Substitutions in a minibinder against FtsZ

The target was the cell division protein FtsZ C-terminal domain-containing protein from Arcobacteraceae.

Target sequence: MNENIIVDDADYKTILSKGGRVERFSGSFHNNDSEESVLKPIMNDLKYAKGLLVKFTLSNEDLSLGDIEKFMIKINEITNKDAAIIFGVYYEDLKAGTFKCDILISGLPEN

Starting binder sequence: QSERERHDLFAKMILARIGKNLPNSNDAESLRRQRSFLEKLKEEYPDLSPEVREKIDETIALIDEKLQ

Structure prediction before any mutation:
């Protein structure tokens, strides 16, 4: 198992059980990208979500936590304080200075 | 928000995640990886508050108990 902070089936069930509309966000980024530029496409969704499952995949060559810290802090700041937020951190053979972020967003209001 | 407050918040978010999973976590490799992540927090953030550092150490001790 390659996971450093585990997300399991119970975690997915917790987030999906919030009901409402569900959205997914996925992308590959550079560690130097700003939080605003990365999160801008989902800013509204983050604000209104009742559940978030956030998975970071880091490069095995990058040992610093500082790069994901800024994103985790920003997500926490934007998101409703009553929402459930679950974080996972994994490592893969990615190019150094890059990471992947996958977010499952649940409990959104109807369009 | 000071750097210490930001580092404390980040560490608390990780601690909440590991703490929630710990009662159901029985895979030794998974436990060792979580333990390693907690040690990395202390190493990278030497300015963590005593309260947060104590919680990290407590969580590591619980992991070590399960690894016996």
């Amino acid at each position: 198992m390659n996971e450093n902070i585990i997300v399991d089936d119970a975690d997915y069930k917790t987030i999906l059980s919030k009901g409402g509309r569900v959205e997914r966000f996925s992308g590959s980024f550079h560690n130097n990208d700003s939080e605003e530029s990365v999160l801008k496409p989902i800013m509204n969704d983050l604000k209104y979500a009742k559940g978030l499952l956030v998975k970071f995949t880091l490069s095995n060559e990058d040992l610093s936590l500082g790069d994901i810290e800024k994103f985790m802090i920003k997500i926490n700041e934007i998101t409703n304080k009553d929402a459930a937020i679950i974080f996972g951190v994994y490592y893969e053979d990615l190019k150094a200075g890059t990471f992947k972020c996958d977010i499952l967003i649940s409990g959104l209001p109807e369009n | 928000q000071s750097e210490r407050e930001r580092h404390d918040l980040f560490a608390k978010m990780i601690l909440a995640r590991i703490g929630k999973n710990l009662p159901n976590s029985n895979d030794a490799e998974s436990l060792r990886r979580q333990r390693s992540f907690l040690e990395k927090l202390k190493e990278e953030y030497p300015d963590l508050s005593p309260e947060v550092r104590e919680k990290i150490d407590e969580t590591i001790a619980l992991i070590d108990e399960k690894l016996q």

All structures and effects on binding described here were computed from models of the complex, not measured.

The first mutant carried Arg17→Leu in the binder's first helix. Arg17 lay against the target's Ile5 and Ile86, hydrogen bonded to the backbone of Ile6 and Phe87, and formed a salt bridge with Asp11. The substitution was predicted to be damaging, and the starting sequence remained the working design. The mutant could not be placed reliably on the target, probably because leucine offers neither the charge nor the hydrogen bond donors of arginine.

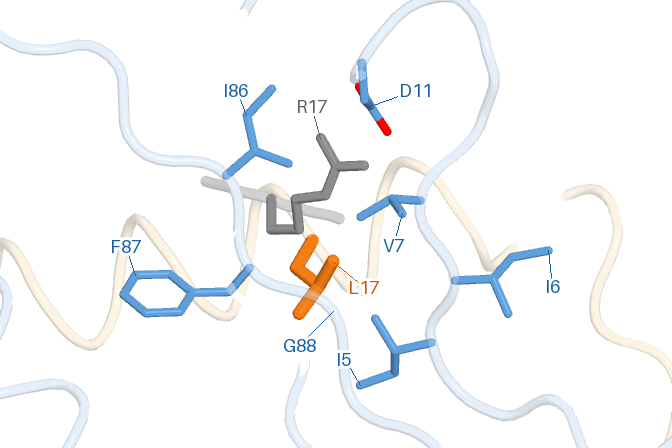
Binder Arg17→Leu near target Ile5, Ile6, Asp11, Ile86 and Phe87, with the old side chain gray, the new one orange and target residues blue. Only one of the repeated predictions is pictured each time, with dashes for its possible hydrogen bonds; only those that persist from model to model count as bonds in the text.

In the binder's second helix, Phe37→Glu replaced a ring that rested on the target's Ile5, Leu65 and Val89. The models rated this as tolerated, with no real gain, so it was not kept. Glu37 touched Leu65 and hydrogen bonded to Tyr91, but also pressed against the like-charged Glu3. Binder Ile14 gained target Leu65, while binder Phe10 lost Ile68 and binder Lys40 lost Leu63. These gains and losses may have cancelled.

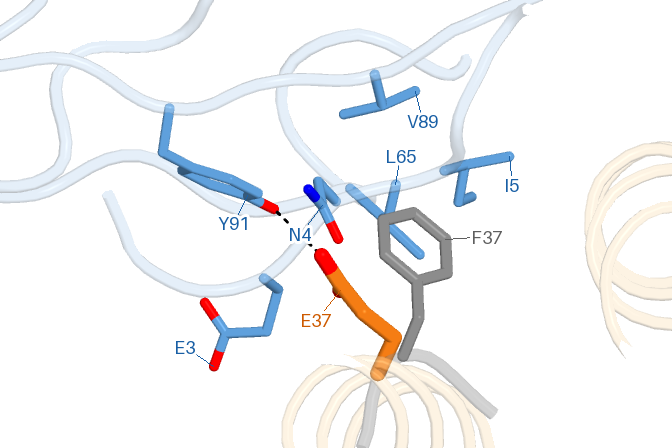
Binder Phe37→Glu among target Glu3, Ile5, Leu65, Val89 and Tyr91.

Phe37→Met put a flexible, nonpolar chain in place of the same ring. This too was predicted to be tolerated, and the working design stayed unchanged. Methionine reached the same target residues, Ile5, Leu65 and Val89, suggesting that this patch did not require an aromatic partner.

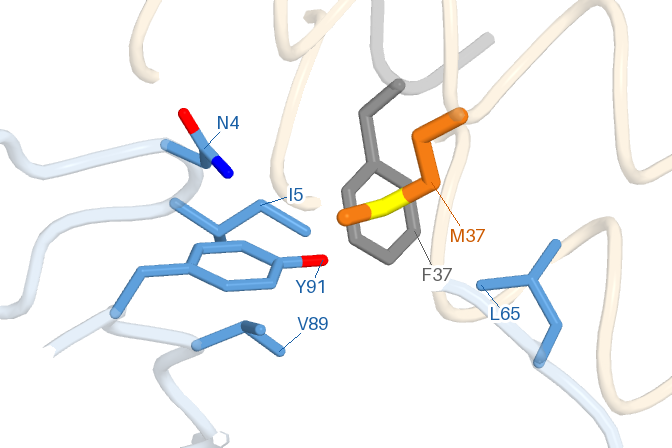
Binder Phe37→Met beside target Ile5, Leu65 and Val89.

The next mutant combined Gln1→Ala, Arg6→Tyr and Phe37→His. Gln1 had no lasting contact, Arg6 paired with the target's Glu69 and leaned on Ile73, and Phe37 covered the nonpolar patch just described. The combination was predicted to be severely damaging and was dropped. No dependable binding position emerged. A bulky ring at position 6 or a more polar one at 37 could have contributed, but their effects could not be separated.

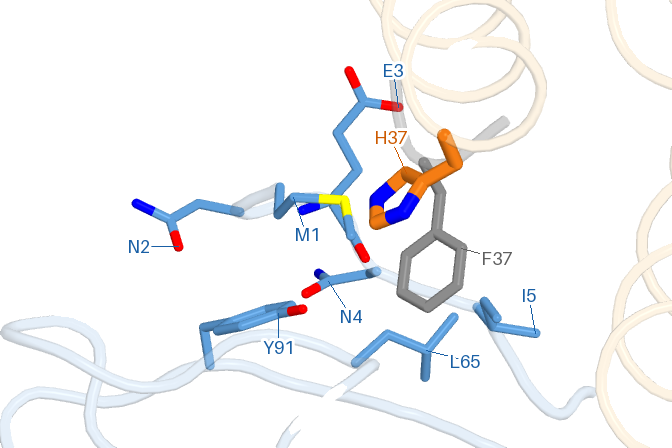
Binder Phe37→His near target Glu3, Ile5, Leu65 and Tyr91.

Gln34→Gly, Glu44→Asn and Tyr45→Leu were then made together. Gln34 only grazed the target's Asn4. Glu44 sat against Ser64 and Leu65 and hydrogen bonded to the Leu65 backbone, while Tyr45 touched Leu65 and hydrogen bonded to Glu69. The prediction was strongly damaging, and the mutant was discarded. Its placement was uncertain. Asparagine may be too short to reach the backbone, leucine lacks tyrosine's hydroxyl, and glycine tends to loosen a helix, so any of them might have mattered.

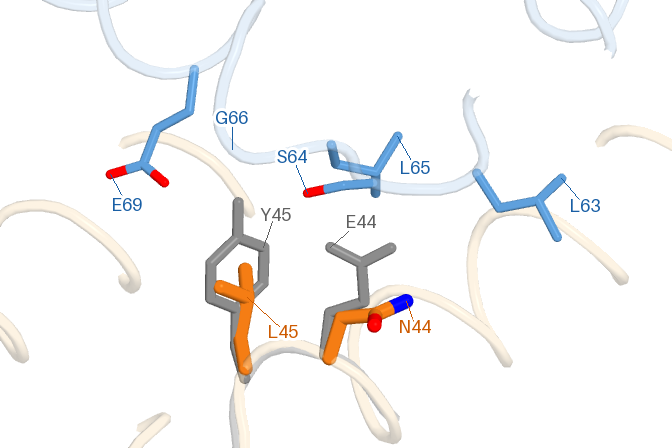
Binder Glu44→Asn and Tyr45→Leu near target Ser64, Leu65 and Glu69, with the mutant superimposed on the earlier design's pose.

Another mutant paired Arg4→Gln with Arg6→Lys in the first helix. Arg4 had no regular partner, whereas Arg6 made the salt bridge to target Glu69 and touched Ile73. This pair was predicted to be advantageous and entered the working design. Gln4 remained out of contact, and Lys6 only brushed Glu69 and Ile73. The contacts did not explain the gain, though they suggested that the salt bridge was dispensable.

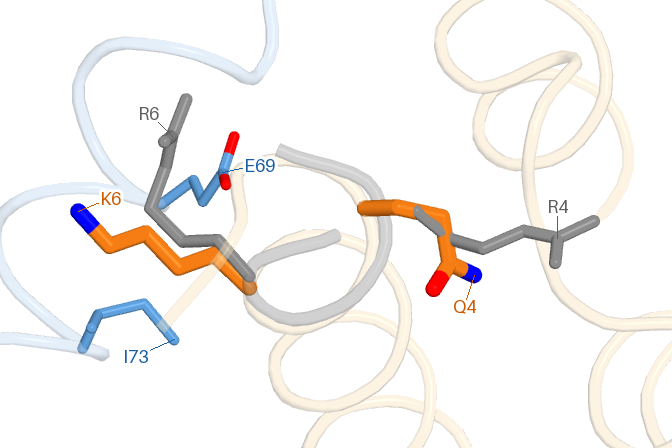
Binder Arg6→Lys and Arg4→Gln, shown with target Glu69 and Ile73.

On that background came His7→Tyr, Arg17→Leu and Lys40→Leu. His7 just skimmed the target's Glu69, and Arg17 held its backbone hydrogen bonds and its salt bridge to Asp11. Lys40 lay along Leu63 and Leu65 and bonded to the Leu63 backbone. Predicted to be highly damaging, the set was rejected. It gave no trustworthy arrangement of the complex. Arg17→Leu had been harmful alone and was a likely contributor, leaving the other substitutions unresolved.

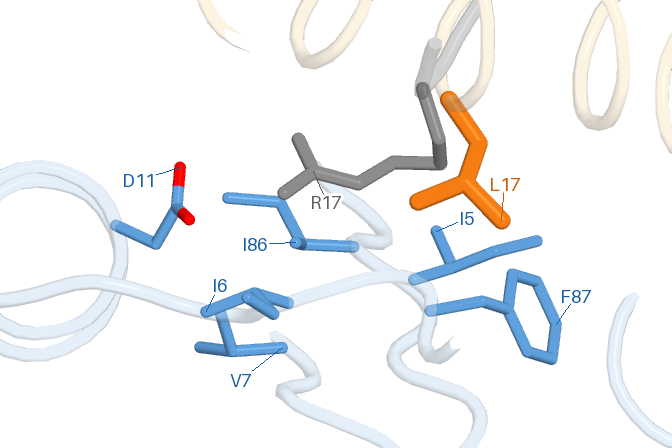
Binder Arg17→Leu with target Ile5, Ile6, Asp11, Ile86 and Phe87.

Gln1→Met, Asn21→Gln and Phe37→Met followed as one mutant. In the working design, Gln1 made a glancing contact with target Glu77, Asn21 hydrogen bonded to the Ile6 backbone, and Phe37 touched Glu3, Ile5, Leu65 and Val89. The calculations found the combination advantageous, and all three were carried forward. Met1 had no stable partner, Gln21 kept the backbone bond, and Met37 exchanged Glu3 for Asn4. Binder Ile14 now met target Phe87, while binder Tyr45 left Leu65. A subtle repacking may have helped, but no single substitution could be credited, and Phe37→Met alone had earlier been neutral.

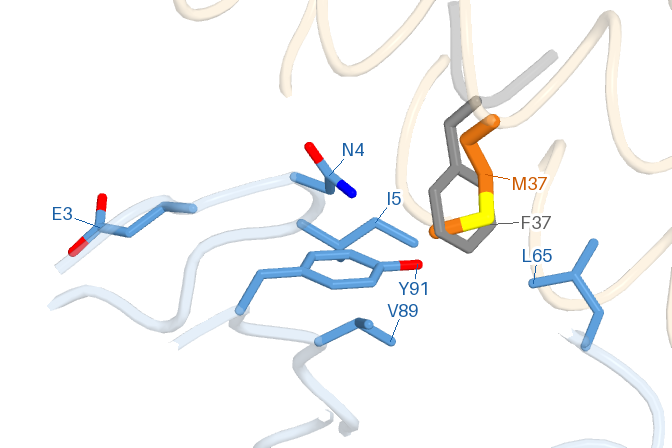
Binder Phe37→Met among target Glu3, Asn4, Ile5, Leu65 and Val89.

The next set was Lys6→Tyr, Arg17→Trp and Glu44→Val. Lys6 now rested on the target's Ile73, Arg17 bridged Ile6, Phe87 and Asp11, and Glu44 bonded to the Leu65 backbone. The predicted effect was severely damaging, so the working design stood. The models did not settle on a credible complex. Tryptophan cannot form the salt bridge and valine's side chain cannot hydrogen bond, making lost polar contacts a plausible cause.

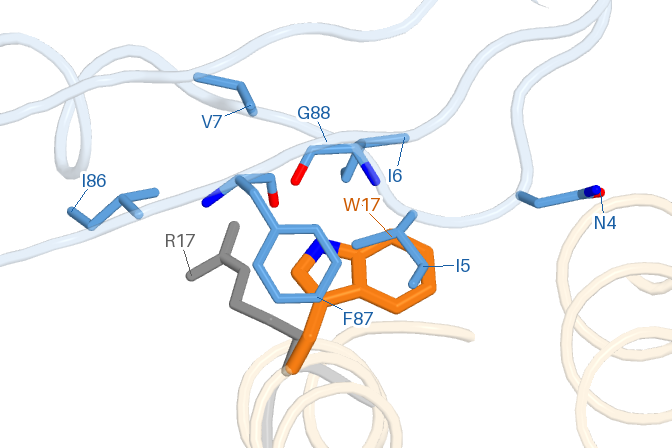
Binder Arg17→Trp near target Ile5, Ile6, Ile86 and Phe87, with the mutant overlaid on the earlier design's pose.

Phe10→Leu, Ile18→Glu and Gln21→Arg all altered the first helix. Phe10 nestled among the target's Leu65, Ile68, Glu69 and Met72, Ile18 lightly touched Ile5, and Gln21 bonded to the Ile6 backbone. This mutant was predicted to be strongly damaging and was not adopted. Arg21 kept the backbone bond and added salt bridges to Asp8 and Asp11, but Leu10 no longer reached Ile68, and Glu18 put a charge beside the nonpolar Ile5. Binder Ile14 also lost Phe87, and binder Met37 lost Asn4 and Leu65. The new charge pairs apparently could not make up for poorer packing.

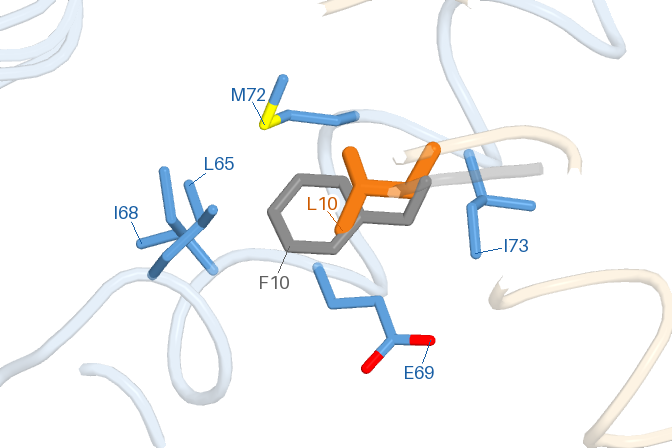
Binder Phe10→Leu beside target Leu65, Ile68, Glu69 and Met72.

Phe10→Asn was combined with Arg33→Gln, changing the ring at the target's Leu65, Ile68 and Met72 and a second-helix residue that lay against target Asn4. The pair proved highly damaging in the prediction and was set aside. No reliable binding mode was found. Small, polar asparagine would be a poor match for the nonpolar surface under Phe10, although the change at position 33 may have shared the blame.

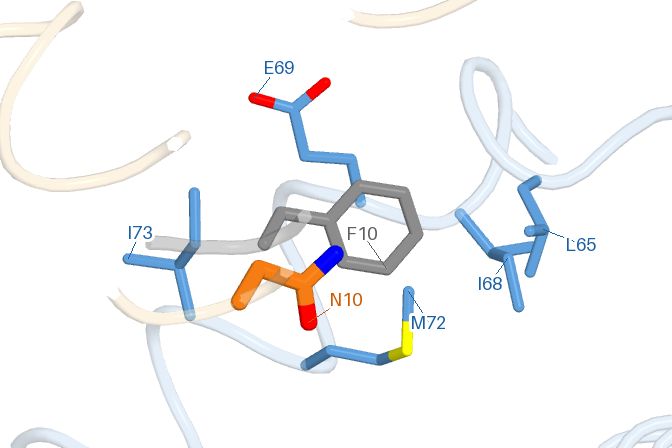
Binder Phe10→Asn near target Leu65, Ile68, Glu69 and Met72.

Phe10→Ile and Glu44→Asn altered the same ring and the glutamate that bonded to the target's Leu65 backbone. Again the predicted result was severely damaging, and neither was kept. The binder's position was uncertain. Isoleucine is nonpolar but shorter than phenylalanine and branched near the backbone, so shape may have mattered. Asn44, however, had also appeared in an earlier unfavorable mutant.

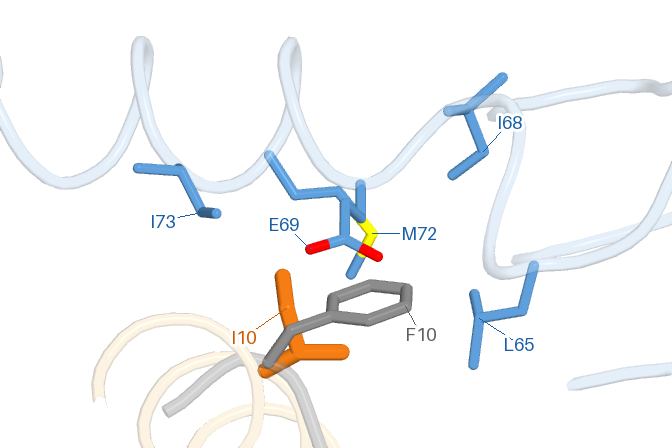
Binder Phe10→Ile with target Leu65, Ile68, Glu69 and Met72.

Arg17→Lys, made alone, kept the positive charge at a position that touched the target's Ile5, Ile6, Asp11, Ile86 and Phe87. It was predicted to be damaging, and arginine stayed. Lys17 preserved the Asp11 salt bridge, the Ile6 backbone bond and the contact with Ile5, but lost Ile86 and Phe87. Charge alone seemed insufficient: arginine's broad guanidinium group can donate hydrogen bonds to separate stretches of backbone at once.

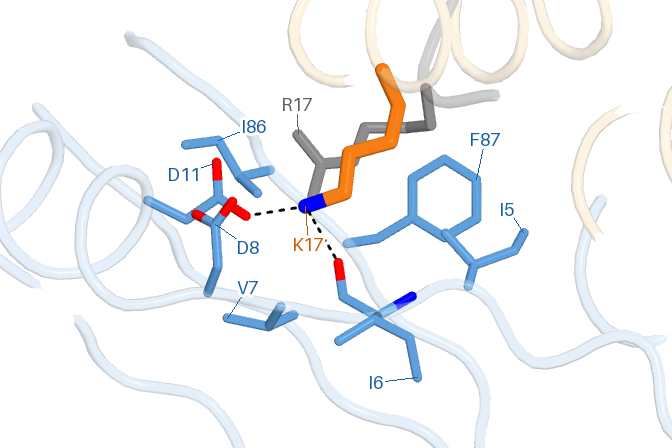
Binder Arg17→Lys among target Ile5, Ile6, Asp11, Ile86 and Phe87.

Arg33→Ile replaced the side chain lying against the target's Asn4. The models judged it damaging, and the working design kept Arg33. Ile33 still touched Asn4, and binder Glu44 even gained a hydrogen bond to target Ser64, so the contacts offered no clear explanation. A long, positive side chain may simply suit the polar surroundings of target Asn2, Glu3 and Asn4.

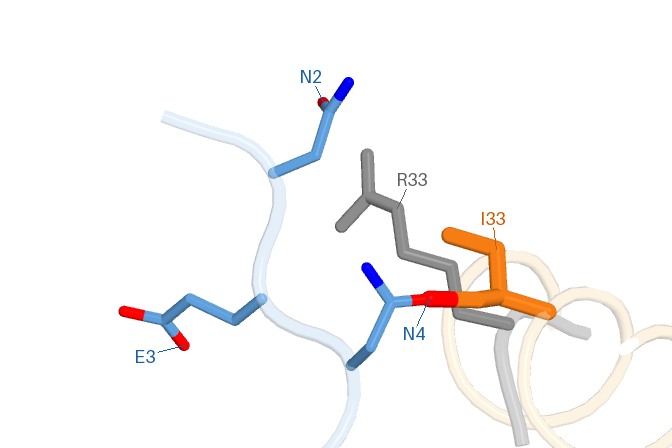
Binder Arg33→Ile near target Asn2, Glu3 and Asn4.

Ser30→Ile changed a second-helix residue with no consistent target contact. This substitution was predicted to be advantageous and joined the working design. Ile30 reached the target's Ile6, and the added nonpolar contact probably extended the interface where serine had been too small and polar to contribute.

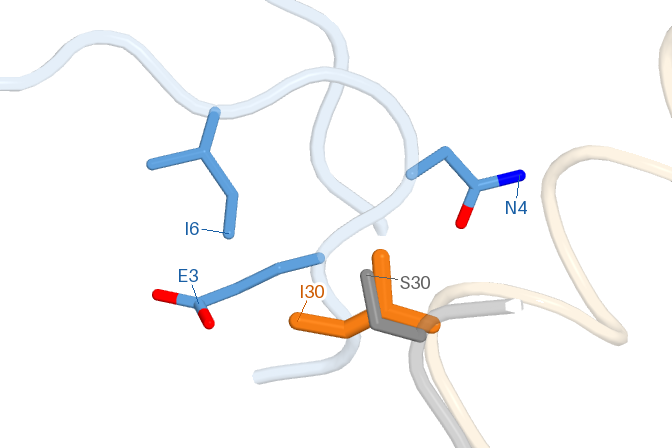
Binder Ser30→Ile beside target Glu3, Asn4 and Ile6.

Leu62→Ala shortened a residue in the binder's third helix that did not engage the target. It was predicted to be tolerated but brought no benefit and was not retained. Ala62 likewise made no contact, consistent with a position away from the interface.

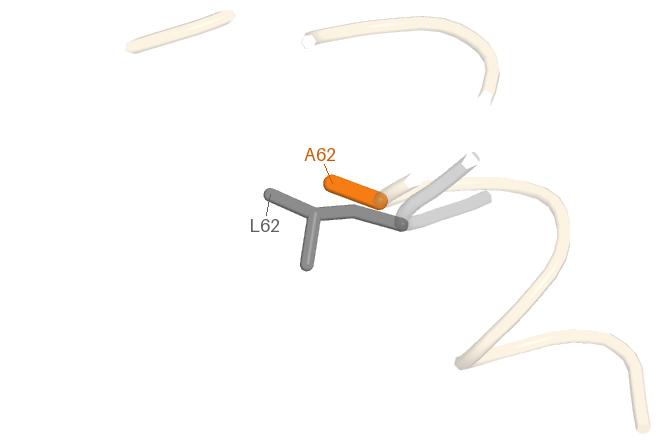
Binder Leu62→Ala, with no target residue near enough to be drawn.

The best design overall carried Gln1→Met, Arg4→Gln, Arg6→Lys, Asn21→Gln, Ser30→Ile and Phe37→Met. It was predicted to bind far better than the starting design, with a confidently modelled interface.

Final binder sequence: MSEQEKHDLFAKMILARIGKQLPNSNDAEILRRQRSMLEKLKEEYPDLSPEVREKIDETIALIDEKLQ

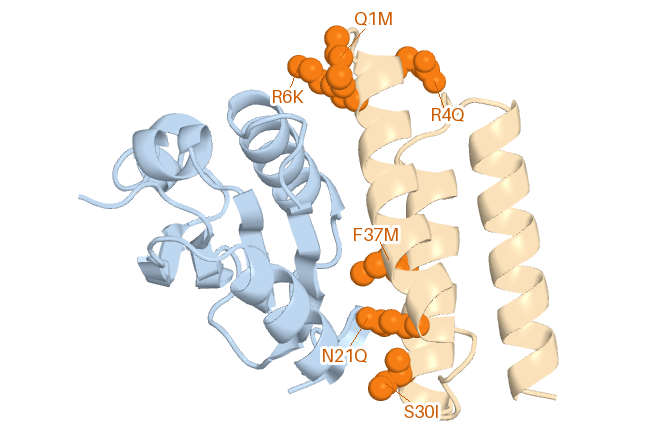
The whole final complex, with the target pale blue, the binder pale orange and side chains that differ from the start as orange spheres.

For this target, the predictions favored arginine at binder position 17, linking Asp11 to the backbone of Ile6 and Phe87; neither leucine nor lysine could replace it. They favored a nonpolar side chain such as isoleucine at position 30 against target Ile6, and arginine over isoleucine at 33 beside the target's polar N-terminal strand. Phenylalanine at 10 appeared to suit target Leu65, Ile68 and Met72, though its replacements were only tested in combination. The same caution applied to keeping Lys40, Glu44 and Tyr45, which faced the target's Leu63 to Glu69 stretch.

Position 37 was more permissive, with methionine covering target Ile5, Leu65 and Val89 as phenylalanine had. Binder Leu9, Met13, Ile14 and Ile18 supplied further nonpolar contact, and an amide at 21 bonded to the target's Ile6 backbone. The predictions weighed against shrinking Phe10, removing side chains that bond to the target backbone, and trading close packing for extra salt bridges.